The target was a PD-(D/E)XK endonuclease-like domain-containing protein from Bacteroidota.

Target sequence, possibly a single domain of the protein: MNIVQHPKLSPLFQASEKVLNERDIITPERILRPDRINIHRDRSVTIIDYKTGSPKEQYEYQINSYAMVLQDMGYRVKEKLLVYSNHDKIVINKT

Starting nanobody, numbered sequentially along the chain: QVQLQESGGGLVQPGGSLRLSCAASGRTDNIGPMSWFRQAPGKEREFVATAYRSSGSTFYADSVQGRFTVSRDNAKNTVYLQMNSLKPEDTAVYYCAIYGLDPDFRLTIYWGQGTQVTVSS

The predicted pose of the binder on its target:
């Protein structure tokens, strides 16, 4: 099963979604680039960051920094997803 | 669609003070954090300070903590940087930066043109 066929992720790849890939985000410490931001019609957003290897605390700090910026711009953050792709296995960590 | 105009740069002696301003105009309905960066000759652009709109939270680089103060006037969509106890190593072009939302709801980083700060005897 690949990322676009995963039941929790497949709705985020529909053609009707507005998507921001590899866009820079200014955080308190630096400019960061999340892998994917889906902007929904109700002005909520889903943030997706793809990772390999093991979960790290710094990944949660990073995605929370993206959420802080988007919330300050007036978006509602619906979900923050860290997607781990190891040995053909996909693990989704909602934060 | 968002335009940034910095002002307030100049030449100052070590220990002196300057106040920078950056006004955002155009489409300003989704402005979030307003940030200051700087770039010295031959160096990479570095973070200086950020002021968040809603929480009022401020963040600073270690090198300026205690000497610089960022503030903002949300009614004017303007961010300020009060720079005190200036040192020669603060010499740089200072840039204002924000996210803006274009008509297609794409997030775009807008940079100002920069304002020169020179700290020299």
């Amino acid at each position: 099963m690949n990322i676009v066929q995963h039941p929790k992720l497949s709705p985020l790849f529909q053609a009707s979604e507005k998507v921001l890939n590899e866009r820079d985000i200014i955080t308190p410490e630096r400019i960061l680039r999340p892998d994917r931001i889906n902007i929904h019609r109700d002005r909520s957003v889903t943030i997706i960051d793809y990772k390999t290897g093991s979960p790290k605390e710094q990944y949660e700090y990073q995605i929370n920094s993206y959420a802080m910026v988007l919330q300050d711009m007036g978006y509602r953050v619906k979900e923050k997803l860290l997607v781990y792709s190891n040995h053909d296995k996909i693990v989704i960590n909602k934060t | 669609q968002v335009q940034l105009q910095e002002s307030g740069g100049g030449l100052v002696q070590p220990g002196g003070s300057l106040r920078l301003s950056c006004a955002a105009s155009g489409r300003t309905d989704n402005i979030g954090p307003m940030s200051w960066f700087r770039q010295a000759p031959g160096k990479e652009r570095e973070f200086v300070a950020t002021a968040y709109r809603s929480s009022g939270s401020t963040f600073y680089a270690d090198s300026v903590q205690g000497r610089f103060t960022v503030s903002r006037d949300n009614a004017k969509n303007t961010v300020y940087l009060q720079m005190n106890s200036l040192k020669p190593e603060d010499t740089a072009v200072y840039y204002c930066a924000i996210y803006g939302l274009d008509p297609d709801f794409r997030l775009t980083i807008y940079w100002g043109q920069g304002t020169q700060v020179t700290v020299s005897s």

Every structure and binding outcome here is a computational prediction, and none was measured in the laboratory.

## Variant 1

With S54Y, F105L and I109Y, predicted binding worsened. In the starting binder, the backbone of Ser54 in CDR2 hydrogen-bonded to the target's Asp72. In CDR3, Phe105 rested against target Lys18, and Ile109 against Asp24 and Ile26. Two bulky tyrosines may have crowded the interface, but the variant could not be placed reliably on the target, so the cause was uncertain. The starting design remained the current lead.

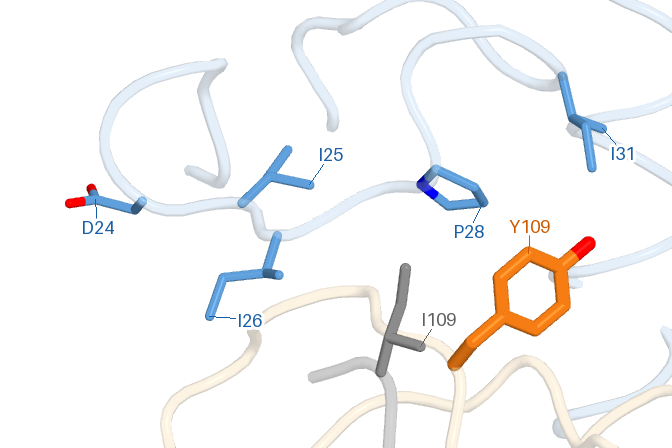
I109Y near target Asp24, Ile25 and Ile26, with the old side chain in gray, the new one in orange and target residues in blue. In every panel, a dashed line is a polar contact in that particular model; the discussion ignores those that don't recur across predictions.

## Variant 2

When the binder carried Y99F, its predicted affinity held steady. Tyr99 in CDR3 had hydrogen-bonded to the backbone of target Asp24 and Ile25 amid broad hydrophobic contact. Phenylalanine, which lacks the hydroxyl, lost those bonds but still touched Ile25, Val69 and Met73, while binder Arg53 gained a bond to the Asp72 backbone. The hydroxyl appeared dispensable, though removing it earned no place in the lead.

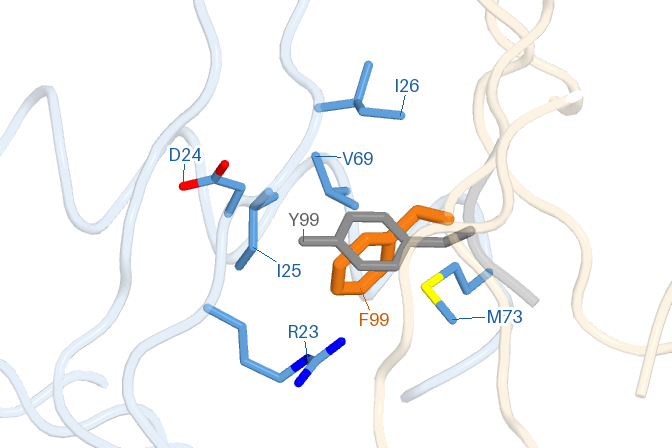
Y99F among target Asp24, Ile25, Ile26, Val69 and Met73.

## Variant 3

The combination of P33V, Y99M and F105W seemed to do little to modelled binding and was not kept. Pro33 in CDR1 had lain against target Val69 and Asp72, whereas valine touched Ile26. Met99 preserved most of the tyrosine's hydrophobic contacts without its hydrogen bonds, and Trp105 only grazed target Lys18 and Leu20. Elsewhere, binder Ser35 met Ile26 and Leu101 met Met73, so gains and losses may have cancelled.

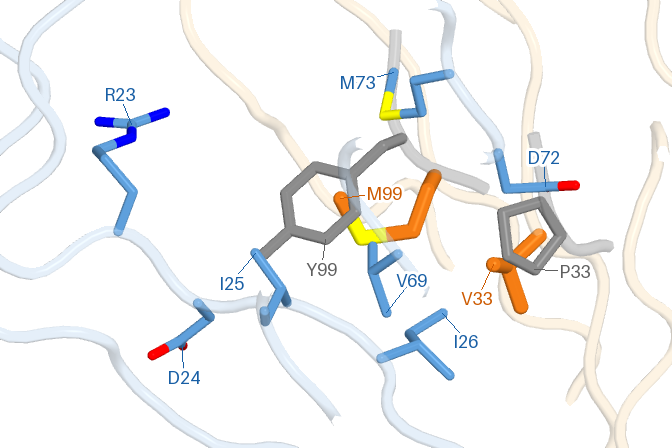
Y99M and P33V near target Ile25, Ile26, Val69, Asp72 and Met73.

## Variant 4

P33R, R106V and L107W, when placed in the current lead, shifted predicted binding sharply downward. In CDR3, Arg106 had touched target Leu20 while sitting near the like-charged Arg23, and Leu107 had contacted Leu20 and Met73. Valine removed that charge, but the variant also put a long, charged arginine where Pro33 had met target Val69, and a large indole at 107. No dependable pose emerged to separate these effects.

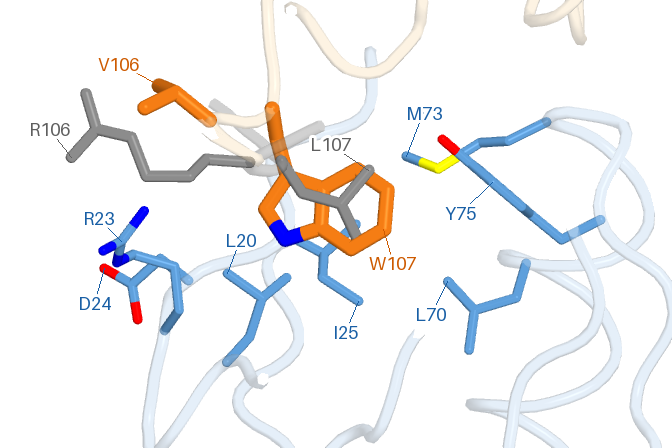
L107W and R106V near target Leu20, Arg23 and Met73.

## Variant 5

For the G32H, P33A and Y52R variant, predicted affinity fell far below that of the current lead. Binder Gly32 had just brushed target Asp72 and Met73, and Tyr52 in CDR2 had leaned on Met68 and Asp72. An arginine near an aspartate can look attractive, but here it cost an aromatic ring, and CDR1 was altered at the same time. The model found no convincing complex.

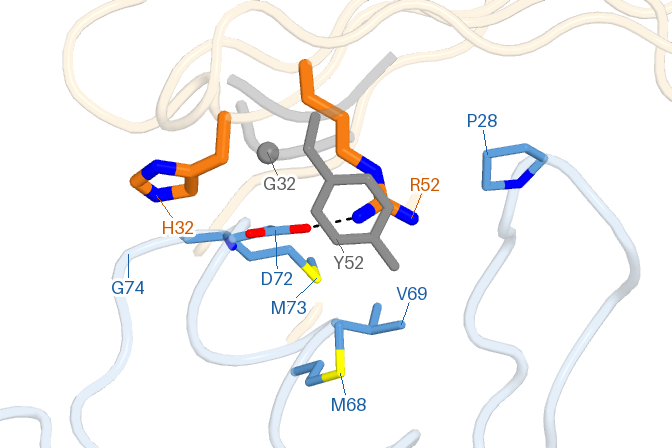
Y52R and G32H near target Met68, Asp72 and Met73.

## Variant 6

P33T alone was a downgrade to predicted binding. The proline's contacts with target Val69 and Asp72 gave way to an uncertain pose. Threonine resembles valine in shape, and valine had been tolerated here alongside other substitutions in variant 3. The polar hydroxyl may therefore have suited the surface around Val69 poorly, although the differing backgrounds made the comparison imperfect.

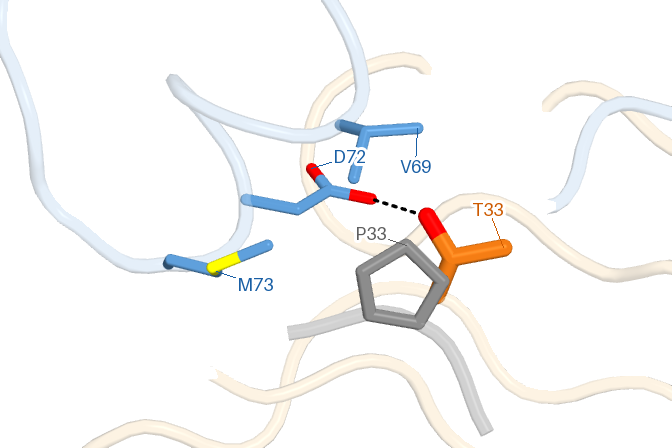
P33T beside target Val69, Asp72 and Met73.

## Variant 7

With G32N, S55D and R106Q, modelled binding worsened greatly. Glutamine removed the binder's positive charge near target Arg23. However, Ser55 in CDR2 had sat at the edge of target Asp72, where another aspartate could be repelled, and asparagine replaced the flexible Gly32. With no trustworthy pose, these remained only possible explanations.

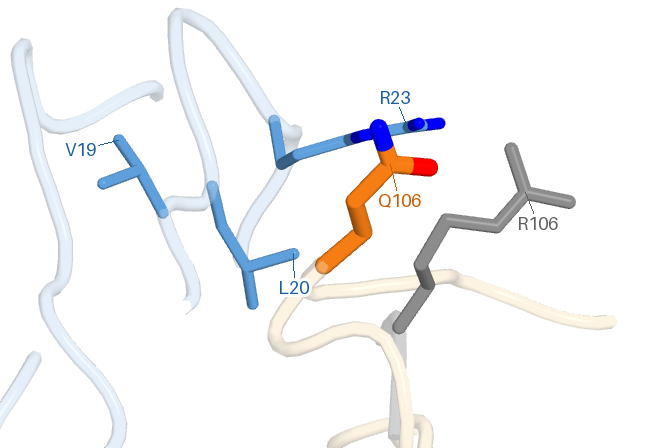
R106Q near target Val19, Leu20 and Arg23, with the variant overlaid on the earlier design's pose.

## Variant 8

When the binder carried G32D, Y99K and I109M, its expected affinity fell steeply. Lys99 brought a charge to a position that had been surrounded by target Ile25, Ile26, Val69 and Met73, and burying an unpaired charge is usually costly. Asp32 also added negative charge near target Asp72, while Met109 replaced a branched side chain beside Ile26. The binding mode was unresolved, and no one substitution could be blamed.

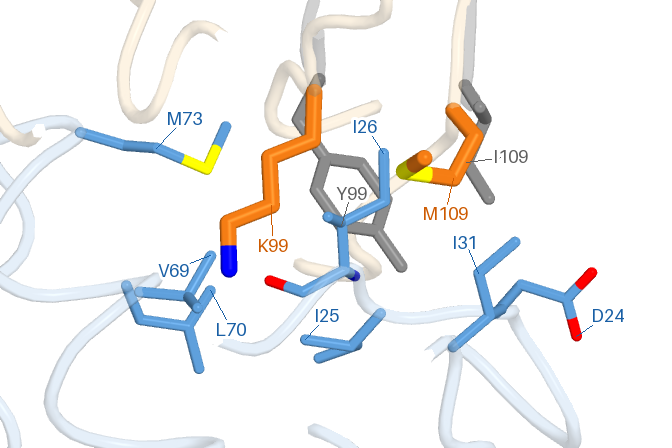
Y99K and I109M near target Ile25, Ile26, Val69 and Met73, with the variant superimposed on the earlier design's pose.

## Variant 9

The G32S change seemed to hurt predicted binding. Glycine had made only glancing contact with target Asp72 and Met73, yet even a small serine left the model unsure of the complex. Lost contacts hardly explained this. Glycine can adopt backbone angles that other residues resist, and CDR1 may have depended on that freedom.

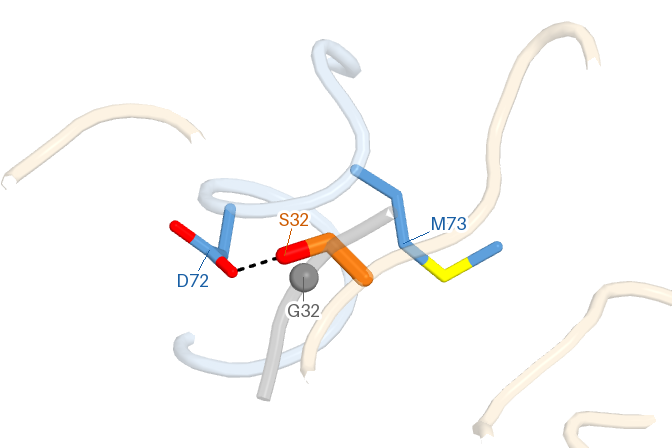
G32S beside target Asp72 and Met73.

## Variant 10

G32L, F105L and L107K, introduced into the current lead, shifted computed binding unfavorably. Leu105 replaced the ring that had touched target Lys18, and Lys107 put a charge where leucine had met Leu20 and Met73. No reliable pose showed what the new residues did. Since replacing Gly32 alone had already been unfavorable, the decline was weak evidence against either CDR3 substitution.

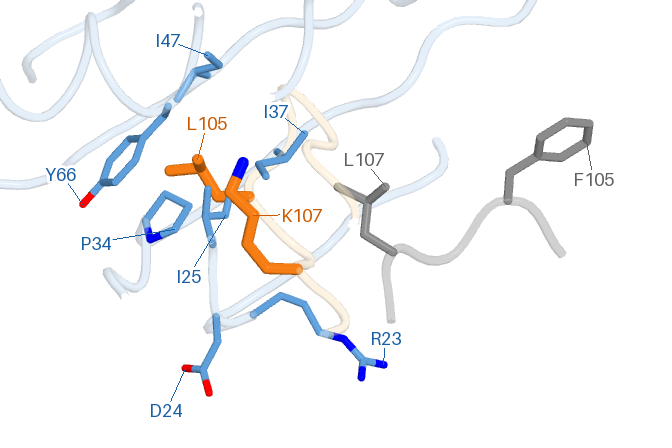
F105L and L107K near target Arg23, Asp24 and Ile25, with the variant overlaid on the earlier design's pose.

## Variant 11

For the Y52N, Y99L and I109V variant, predicted affinity fell relative to the current lead. All three binder side chains shrank, and the complex became uncertain. Position 99 had already tolerated other nonpolar residues, so suspicion fell more on losing the ring against target Met68, or on shortening the side chain beside Ile26. Neither change was tested alone.

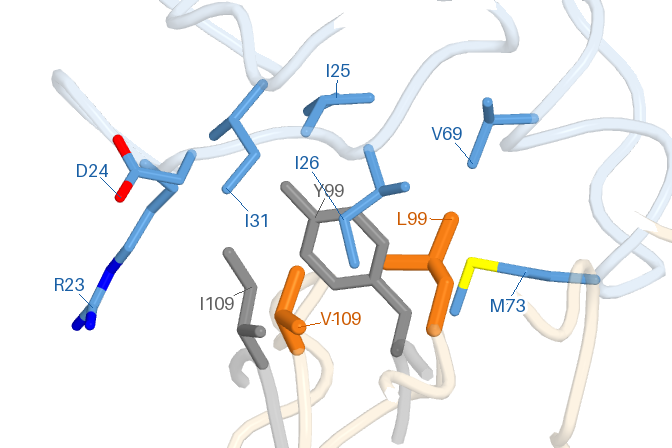
Y99L and I109V near target Ile25, Ile26 and Ile31, with the variant superimposed on the earlier design's pose.

## Variant 12

Y52F, Y99T and R106A together were a large upgrade to predicted binding, and this variant became the current lead. Phe52 kept the contacts with target Met68 and Asp72 and added Pro28. The compact Thr99 still touched Ile25 and Met73, and traded the tyrosine's hydrogen bonds for one to the Ile26 backbone. Ala106 only skimmed Leu20 and Arg23, but no longer set positive charge against positive charge.

Elsewhere in the binder, Thr50 and Arg53 gained hydrogen bonds to the backbone of target Pro28 and Asp72, respectively. A smaller residue at 99 may have let the surfaces settle together while repulsion eased, but the credit belonged to the set.

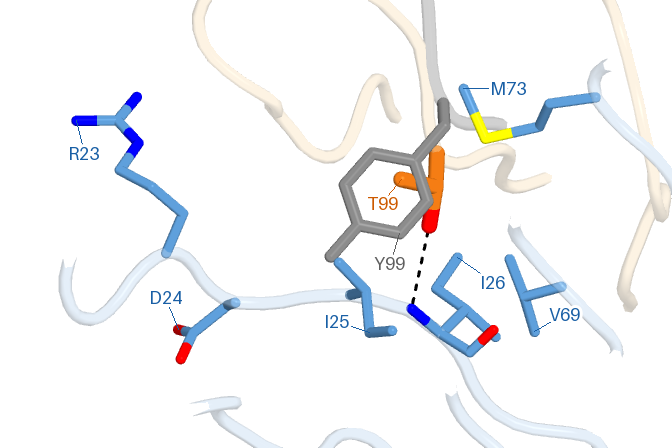
Y99T among target Ile25, Ile26, Val69 and Met73.

## Variant 13

With S55E, L101S and L107K, predicted binding held, and the lead was unchanged. Binder Leu107 had been touching target Leu20, Ile25 and Met73, with a backbone hydrogen bond to Arg23. Neither Lys107 nor Glu55 made a lasting contact, and Ser101 was as peripheral as the leucine before it. Binder Ser54 lost its bond to Asp72, but Phe105 engaged Leu20 and Arg23, and Thr108 bonded to the Asp24 backbone. CDR3 had apparently rearranged enough to compensate.

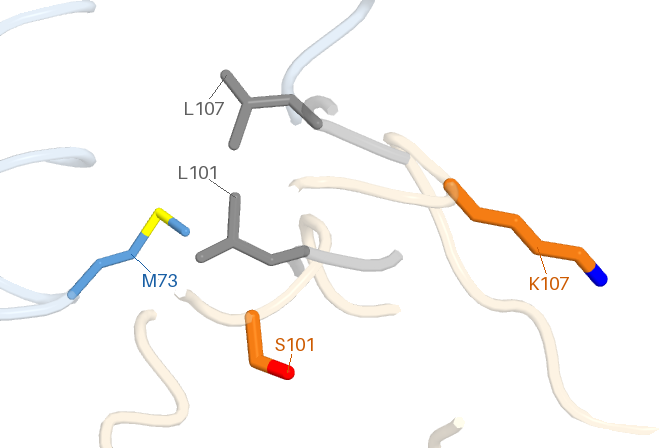
L107K and L101S with target Met73, showing the old binder overlaid on the new pose.

## Variant 14

When the binder carried L107S alone, its predicted affinity rose, making it the current lead. Serine gave up the leucine's hydrophobic contacts and merely brushed target Arg23, so the benefit appeared indirect. Binder Leu101 now reached target Leu20 and Leu70, suggesting that removing one leucine let another settle against the hydrophobic surface. Variant 13, with serine at 101, had lacked that option. Meanwhile, binder Phe59 exchanged Met68 for Glu29, and Ile109 lost contact with Ile25.

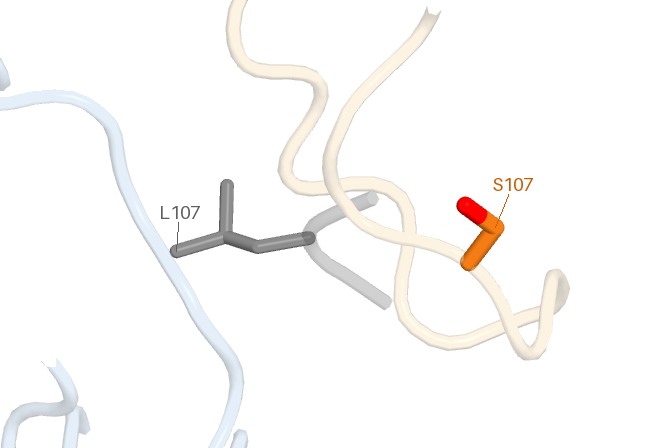
L107S, with the old binder overlaid on the new pose and no target residue close enough to be drawn.

## Variant 15

The combination of G32Y, R53K and S54K seemed to hurt modelled binding badly. Tyr32 reached target Met73, and both lysines kept backbone hydrogen bonds to Asp72, but Lys53 lost the arginine's bond to the Asp72 backbone. Hydrogen bonds from binder Asn30 to target Arg43 and from Thr50 to Pro28 also vanished, as did the contact between Phe59 and Glu29. Extra positive charge near Asp72 did not appear to offset these losses or the replacement of Gly32.

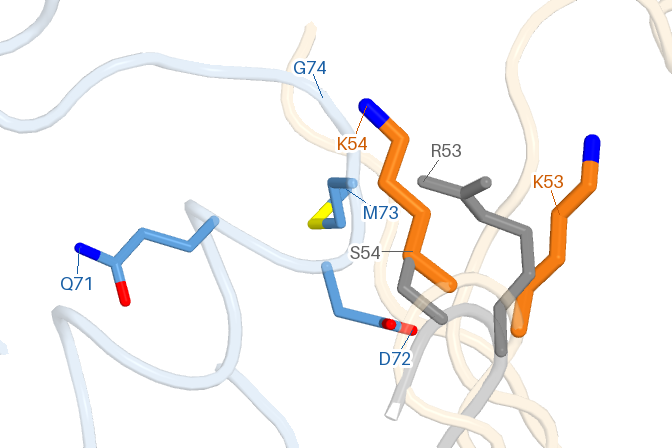
R53K and S54K near target Gln71, Asp72 and Met73.

## Variant 16

N30G, T99Y and T108F, when placed in the current lead, lowered predicted binding substantially. Gly30 lost the hydrogen bond to target Arg43. The restored Tyr99 lay against Ile26, Thr27 and Pro28, without the threonine's backbone bond or the tyrosine's own original contacts with Val69 and Met73. Phe108 lost the threonine's hold on Arg23 and Asp24. Binder Thr50 and Phe52 both let go of Pro28, suggesting that the bulkier residues had shifted the binder's seating.

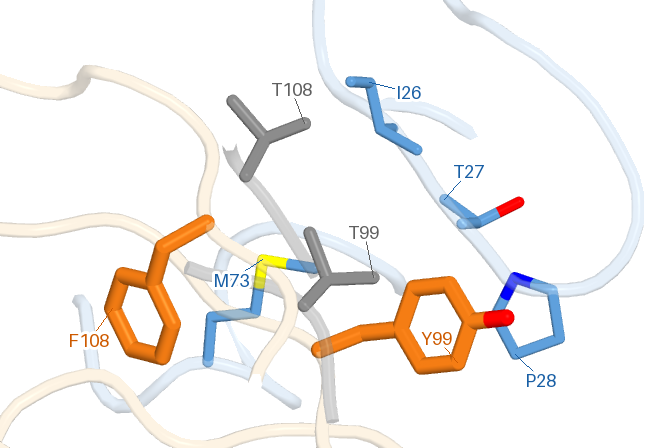
T99Y and T108F near target Ile26, Thr27 and Pro28, with the old binder overlaid on the new pose.

## Variant 17

For the G100E, F105A and T108L variant, predicted affinity rose, and it became the current lead. Leu108 gave up a hydrogen bond to the target's Asp24 backbone but touched Leu20 as well as Arg23. Ala105 retained the backbone bond to Arg23, which needed no ring, and Glu100, like the glycine, only grazed Met73. Binder Leu101 also reached Ile39, and Ile109 regained Ile25. Wider hydrophobic contact plausibly explained the gain, although no substitution was isolated.

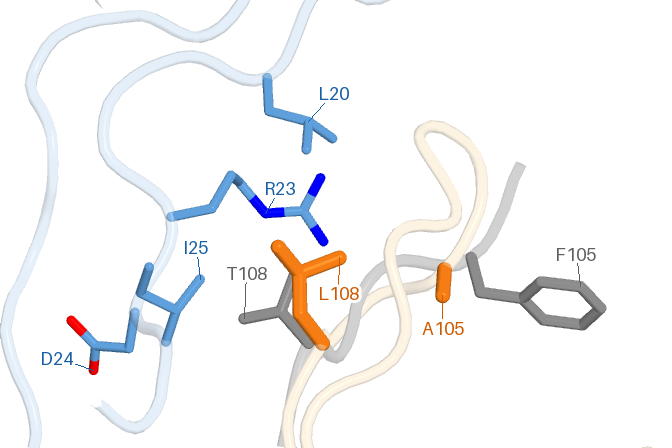
T108L and F105A near target Leu20, Arg23 and Asp24.

## Variant 18

A97S, L101N and P103T amounted to a severe downgrade to predicted binding, with no credible pose. Binder Ala97 had scarcely touched target Ile26, but Leu101 was by now nestled among Leu20, Ile39, Leu70, Met73 and Tyr75, and Pro103 lay against Leu20 and Ile39. Polar replacements probably matched this hydrophobic patch poorly. Serine at 101 had been tolerated in variant 13, but that was before the leucine had become so engaged.

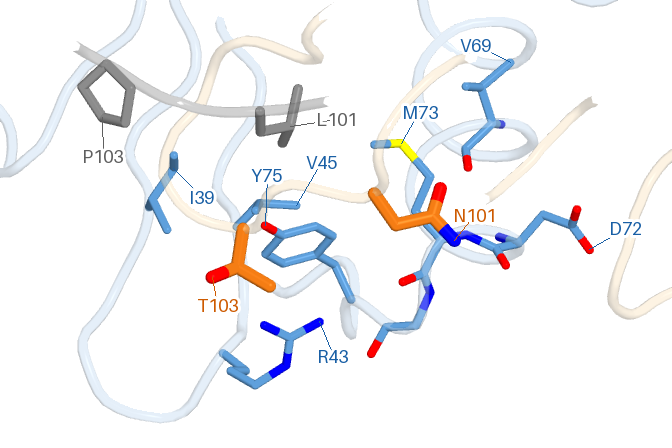
L101N and P103T near target Ile39, Met73 and Tyr75, with the variant overlaid on the earlier design's pose.

## Variant 19

With N30K, I31A and S107D, predicted binding held, and the substitutions were not kept. Lys30 exchanged a hydrogen bond to target Arg43 for side-chain contact and nearby like charge, with little apparent cost. Binder Ala31 and Asp107, like their predecessors, stayed at the fringes of Asp72 and Arg23, respectively. These edge positions seemed forgiving.

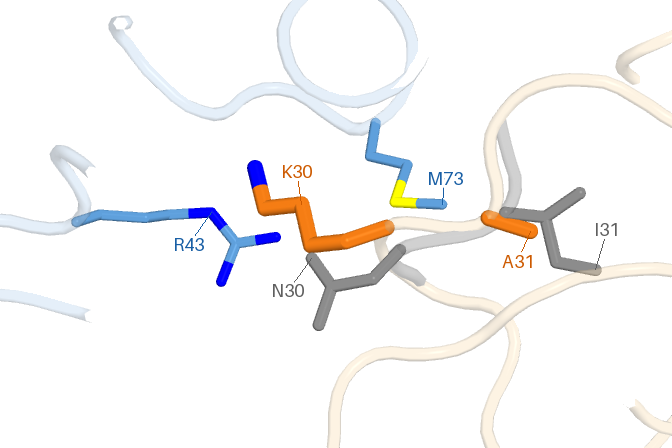
N30K and I31A near target Arg43 and Met73.

## What the predictions favored

The best design was variant 17, which carried Y52F, Y99T, G100E, F105A, R106A, L107S and T108L. It had a confidently modelled interface and was predicted to bind far better than the starting nanobody.

Final sequence: QVQLQESGGGLVQPGGSLRLSCAASGRTDNIGPMSWFRQAPGKEREFVATAFRSSGSTFYADSVQGRFTVSRDNAKNTVYLQMNSLKPEDTAVYYCAITELDPDAASLIYWGQGTQVTVSS

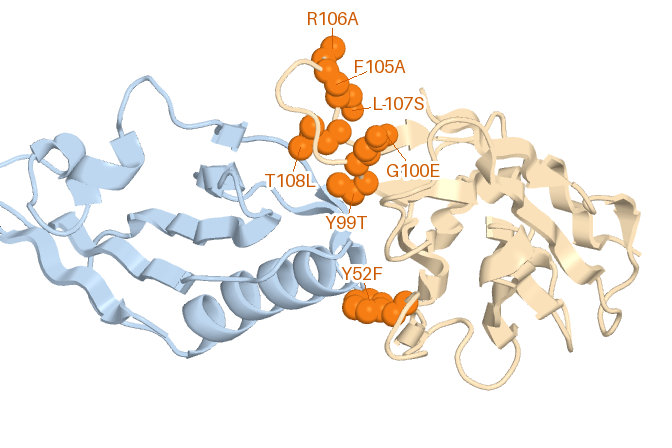
The final complex, with the target in pale blue, the binder in pale orange and side chains that differ from the start as orange spheres.

The predictions favored hydrophobic coverage anchored by backbone hydrogen bonds. In CDR3, nonpolar Leu101 and Pro103 covered the target patch around Leu20 and Ile39, Leu108 added contact with Leu20, and Ile109 lay along Asp24 to Ile26. A compact threonine at 99 bonded to the Ile26 backbone. Small residues suited 105 to 107, where the backbones of Ala105 and Ala106 bonded to target Arg23.

Outside CDR3, the favored binder presented aromatic rings at 47, 52 and 59 to the target's Pro28 region, and framework Phe37 and Trp111 to target Ile31. Thr50 bonded to the Pro28 backbone, Arg53 and Ser54 held Asp72, and Pro33 rested against Val69.

The clearest things to avoid were replacing Gly32, which accompanied poorer predicted binding every time, and putting polar threonine at 33. Evidence from combined substitutions also argued, less firmly, against charge at 99, bulk there once the interface had rearranged, loss of the ring at 52, positive charge at 106 beside target Arg23, and polar residues at 101 and 103 once they faced the hydrophobic patch.